Nanobody substitutions against a bacterial CHC2-type zinc finger domain-containing protein

Target sequence: MIEAPWTDAQVENLNRWQQSGHVHPFTCPNHHDASRVLIAKPDGWHCPGCEYTQTWAHAGMVLGPPPDPFQGLRR

Starting nanobody: QVQLQESGGGLVQAGGSLRLSCAASGNIDSNYSGGWYRQAPGKEREFVASITYKGNTNYADSVKGRFTISRDNAKNTVYLQMNSLKPEDTAVYYCAVIVWDRYEPGTYDAYWGQGTQVTVSS

The predicted pose of the binder on its target:
């Protein structure tokens, strides 16, 4: 895991993950009707629909989204 | 946990059209990506088309402009509209689905259907 504060490049990569469209985004654990898709800022993850924050990110996410895995599936 | 049922295959003349359906059932919600692979006799299974949980599509070059993938989230069903079919499209078409893990970003399970035969005669 990668603790905040994050660099500008890391924040950009985390938000590219969230906006990729082909990898499911990291979401707020709280149940509410507003968006649960977390937003990366230098001080951590923030939920747009509640006060949830998280000061660390999964290490793989700070490198940005992977390619769409569907094209590489094997049985 | 997740079962896939393909339908819509068959025999068609070149230039014709078919529509494949893939209905997903079991422990599934809208957090999946779906699509199609195909395998002709003596060849490796190849990617055909995919549609993500957000509706973004991708196609193999060989089918671009002729095939259209879509999804109906209320029915957990993925469709492949195949137009302008050619004999080289003859294959068994397999539906595949990626179900994303809620807790571990980038982790998924993959599920495969049994396949449906598409035969395009000249």

The site had two main parts. The target's G21 to P25 loop lay against the binder's CDR2 and W100 of CDR3. The target's tail, notably P69, F70 and L73, rested on the binder's I98 and framework residues Y37, F47 and W112. Nearby, the binder's P105 met the target's W17 and H58.

Nothing was measured in the lab: all structures were predicted, and each effect was judged from a model's rating of the interface. Each design was built on and compared with the best so far, called the reference. Numbering is sequential along each chain, not by an antibody scheme.

N31H, in CDR1, ranked better and became the reference. The asparagine had only grazed the target's H24, whereas the histidine packed against both H24 and P25, probably because a flat ring offers them more surface. The binder's S33 also gained a hydrogen bond to the target's D68.

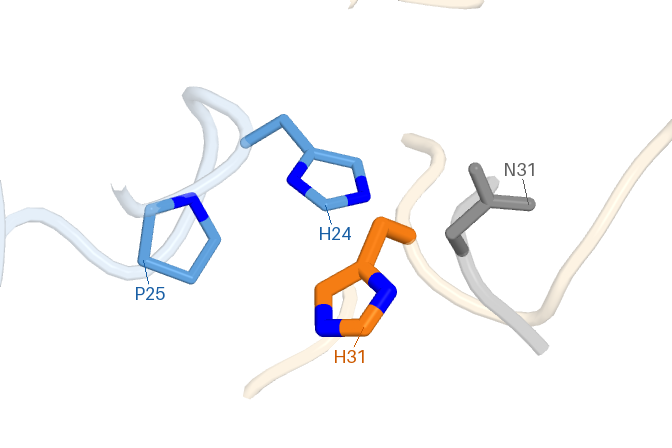
N31H beside the target's H24 and P25, with the old side chain gray, the new one orange and target residues blue. Each close-up shows one of several predicted models, with close polar atoms joined by dashes; the discussion ignores those that don't recur across predictions.

G34F, also in CDR1, was predicted to impair binding severely. The glycine had been in slight contact with the target's F70, and the variant gave no reliable complex. A bulky ring may not fit here, or the backbone may need glycine's flexibility.

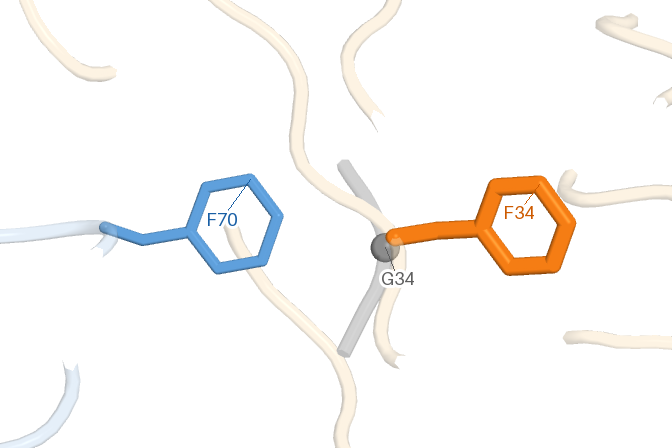
G34F with the target's F70.

G35L in CDR1 with V97T in CDR3 ranked far worse. Both original residues had lain at the edge of the target's F70, and the pair could not be placed with confidence. Leucine could have crowded F70, or the polar threonine could have disturbed the binder's own packing.

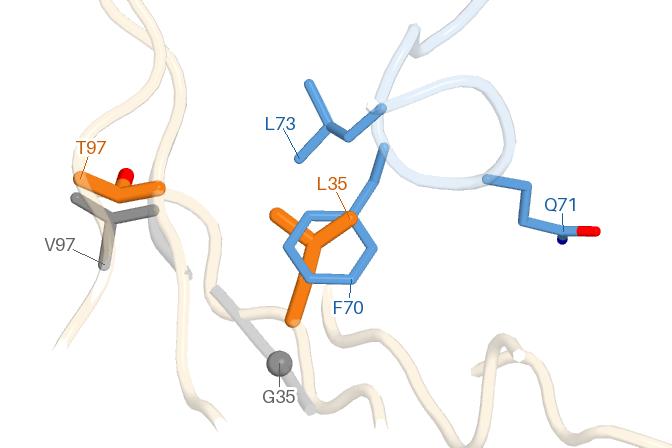
G35L and V97T, laid onto the earlier design's pose, with the target's F70, Q71 and L73.

I98V, in CDR3, was predicted to be neutral and was not kept. Valine reached the target's P69, F70 and L73 just as isoleucine had, and the binder's A110 picked up contact with L73. This hydrophobic patch apparently tolerated a slightly smaller side chain with the same branching.

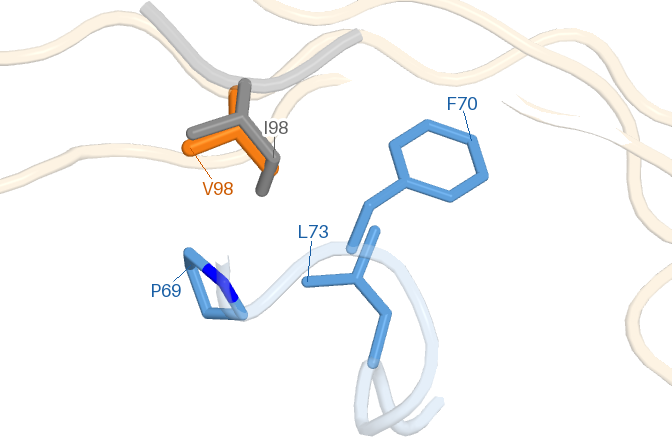
I98V among the target's P69, F70 and L73.

K54R in CDR2 together with A96L in CDR3 was computed to be strongly unfavorable. The lysine had rested on the target's G21 and the alanine on its F70, and no dependable pose remained. Since arginine preserves the charge, crowding of F70 by leucine is a plausible cause, but neither substitution was tested alone.

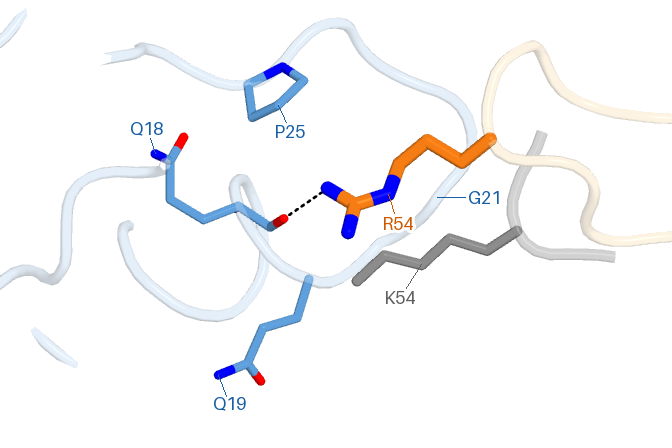
K54R with the target's Q18, Q19, G21 and P25.

G34I was expected to reduce affinity sharply. As with phenylalanine, the glycine's light contact with the target's F70 gave way to an uncertain complex. An aromatic and a branched side chain had now behaved alike, suggesting little tolerance for bulk at this position.

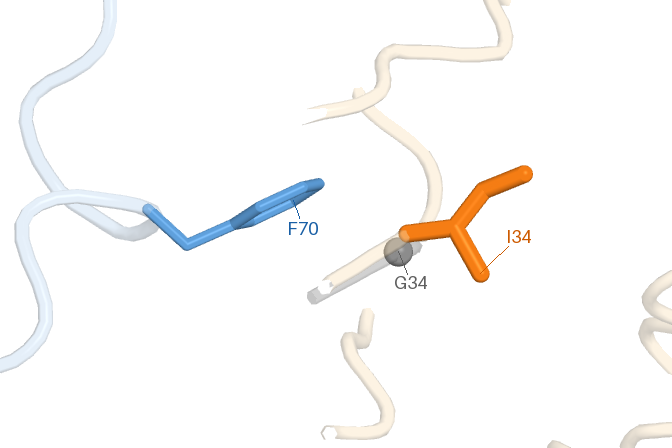
G34I with the target's F70.

T52S, in CDR2, ranked about level with the reference, which stayed in place. Serine retained the threonine's hydrogen bond to the backbone of the target's G21 and its packing on H22, so the methyl group seemed to contribute little.

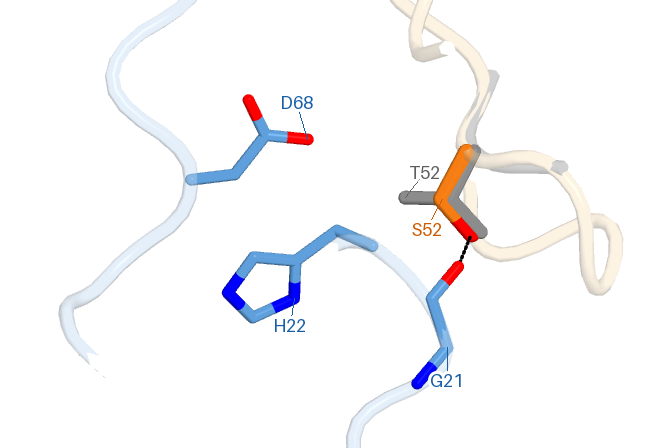
T52S near the target's G21, H22 and D68.

T52N combined with A110V in CDR3 was predicted to improve binding, and both were carried forward. Asparagine lay against the target's G21, giving up the threonine's hydrogen bond and H22 contact, while the binder's K54 gained a hydrogen bond to the backbone of the target's Q19. Valine packed on the target's L73, which alanine had scarcely reached. Better hydrophobic cover and a resettled CDR2 could each have helped.

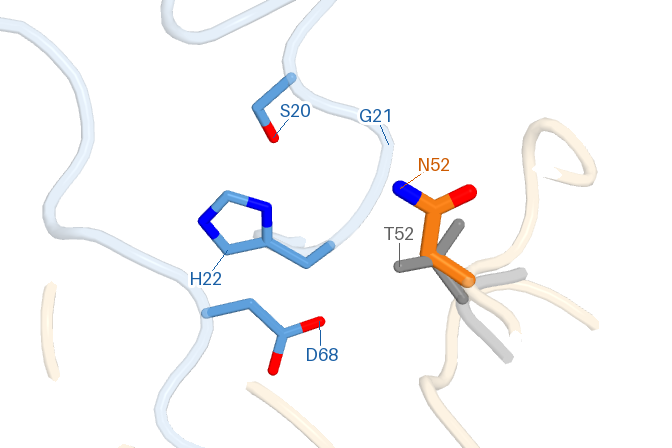
T52N near the target's S20, G21, H22 and D68.

Y53D in CDR2 with P105E in CDR3 ranked far below the reference. The tyrosine had covered the target's G21, H22 and V23 and made hydrogen bonds to that loop's backbone, while the proline had sat against the target's W17, H58 and M61. The variant had no trustworthy pose. Both substitutions put a negative charge where an uncharged ring had packed, which is probably costly, though their effects could not be separated.

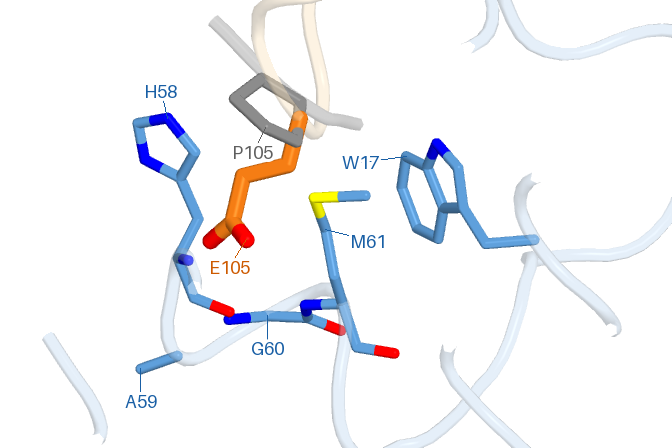
P105E, laid onto the earlier design's pose, with the target's W17, H58, A59, G60 and M61.

N52S plus I98L was computed to be unfavorable. Serine restored the hydrogen bond to the target's G21 and the contact with H22, but the bond from the binder's K54 to the target's Q19 disappeared. Leucine held the target's P69 and F70 but, unlike isoleucine, missed L73. Either loss could account for the drop.

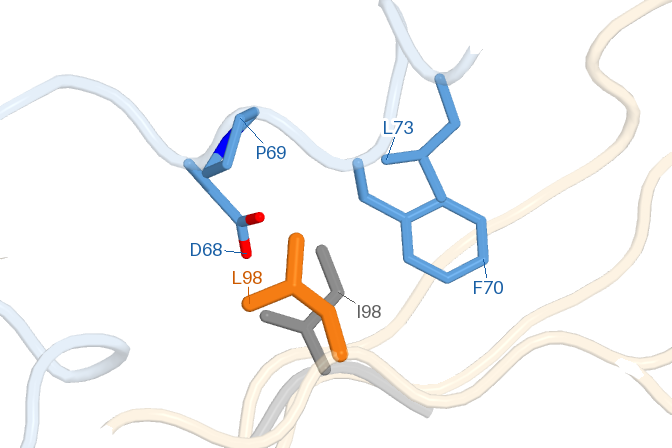
I98L with the target's D68, P69, F70 and L73.

S33T, in CDR1, left predicted binding essentially unchanged and was set aside. Threonine kept the serine's hydrogen bond to the target's D68 and added packing on D68 and F70. The extra methyl group evidently fitted, but brought no clear benefit.

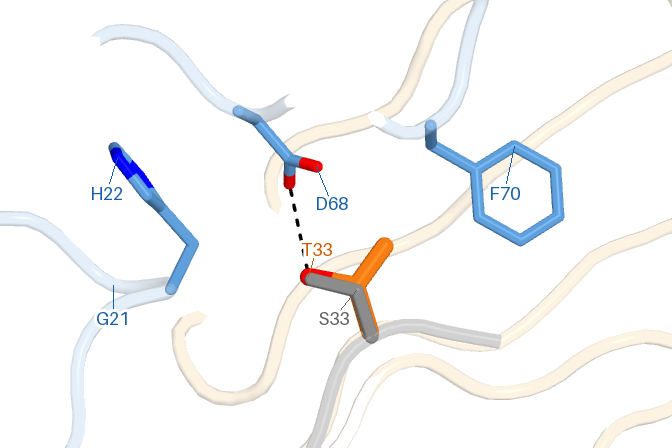
S33T near the target's G21, H22, D68 and F70.

W100Y, in CDR3, was expected to enhance affinity, and this design became the reference. Tryptophan had spanned the target's H22, V23, P66 and P69, with a hydrogen bond to the H22 backbone. Tyrosine lacked that bond and packed only on the loop, at H22, V23 and H24. The binder's H31 replaced its D29 as a hydrogen-bond partner of the target's H24, and the binder's K54 bonded to the target's Q19 side chain. The binder's S33 traded its bond to the target's D68 for packing on F70. The smaller ring may have let the surrounding loops settle more closely.

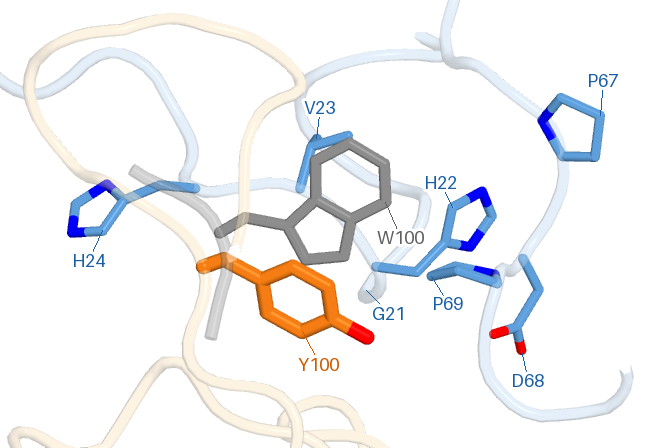
W100Y with the target's G21 to H24 and P67 to P69.

Y100M ranked worse. Methionine touched the target's H22, V23 and H24 just as tyrosine had, so its contacts did not explain the result, although the binder's S33 did lose the target's F70. A rigid aromatic ring may suit this histidine-rich loop better than a flexible chain.

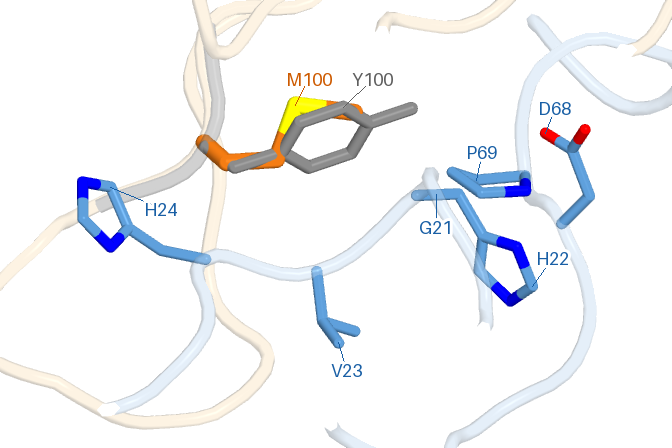
Y100M with the target's G21 to H24, D68 and P69.

I98N with Y100L was predicted to be highly deleterious. Isoleucine had packed on the target's P69, F70 and L73, and tyrosine on its H22 to H24, but the variant's placement was unreliable. A polar amide in the hydrophobic patch and the loss of the aromatic ring may have weakened both parts of the site at once.

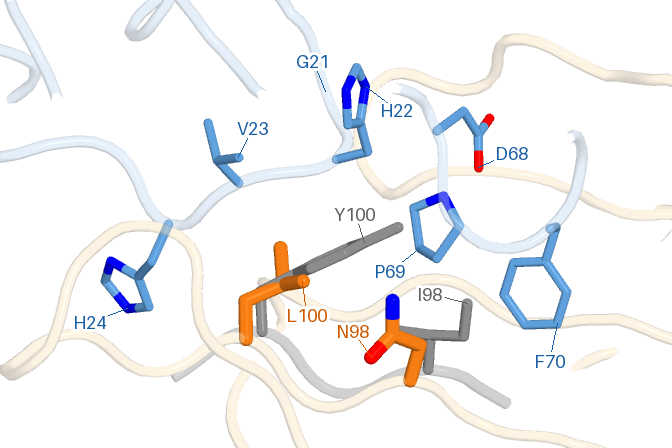
I98N and Y100L with the target's G21 to H24 and D68 to F70.

P105I was computed to be very unfavorable. Isoleucine still met the target's W17 and H58, as proline had. Farther off, however, the binder's H31 lost its hydrogen bond to the target's H24, and the binder's Y100 lost contact with that histidine too. Proline probably mattered by fixing the shape of CDR3, which hydrophobicity alone would not do.

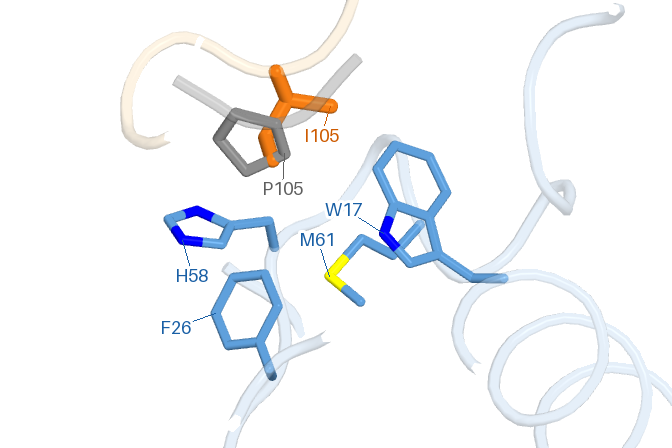
P105I with the target's W17, F26, H58 and M61.

N52T was predicted to impair binding greatly. Asparagine had only packed on the target's G21, while threonine added a hydrogen bond to its backbone and contact with H22. Yet the binder's H31 lost its bond to the target's H24, and the binder's S33 and Y53 lost the target's F70 and V23, respectively. With this substitution isolated, asparagine was clearly preferred in this background, perhaps for how it positioned its neighbors.

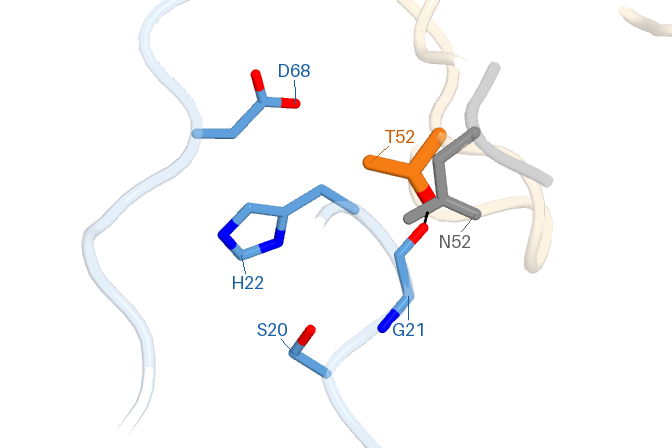
N52T near the target's S20, G21, H22 and D68.

The best design carried N31H, T52N, W100Y and A110V. It ranked far better than the starting nanobody, and its interface was predicted with confidence.

Final sequence: QVQLQESGGGLVQAGGSLRLSCAASGNIDSHYSGGWYRQAPGKEREFVASINYKGNTNYADSVKGRFTISRDNAKNTVYLQMNSLKPEDTAVYYCAVIVYDRYEPGTYDVYWGQGTQVTVSS

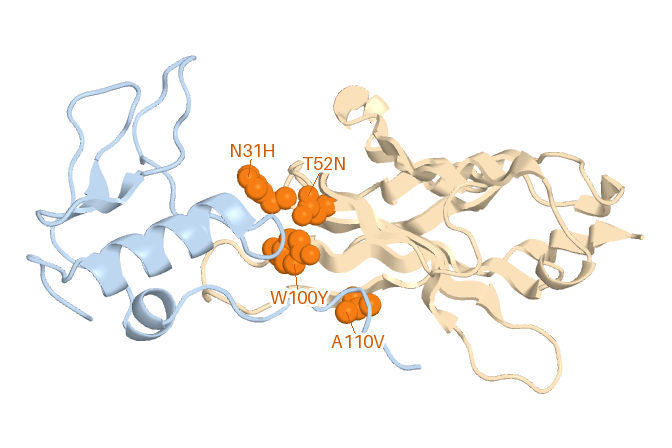
The final complex, with the target pale blue, the binder pale orange and side chains that differ from the start as orange spheres.

Against the target's G21 to P25 loop, the predictions favored a binder with rings: histidine at position 31, and tyrosine over tryptophan or methionine at 100, alongside the original Y53. They also favored asparagine over threonine at binder position 52, despite threonine's direct hydrogen bond, and proline at 105, facing the target's W17 and H58.

For the target's P69, F70 and L73, the favored surface was hydrophobic and closely fitted, with isoleucine or valine at binder position 98 and the framework's Y37, F47 and W112 retained. The binder's V110 added cover on the target's L73, though its benefit was never isolated. The clearest things to avoid in the binder were bulk at G34 and replacing P105. Designs with leucine at 35 or 96, leucine or asparagine at 98, or acids at 53 and 105 also ranked poorly, but these were seen only in pairs of substitutions.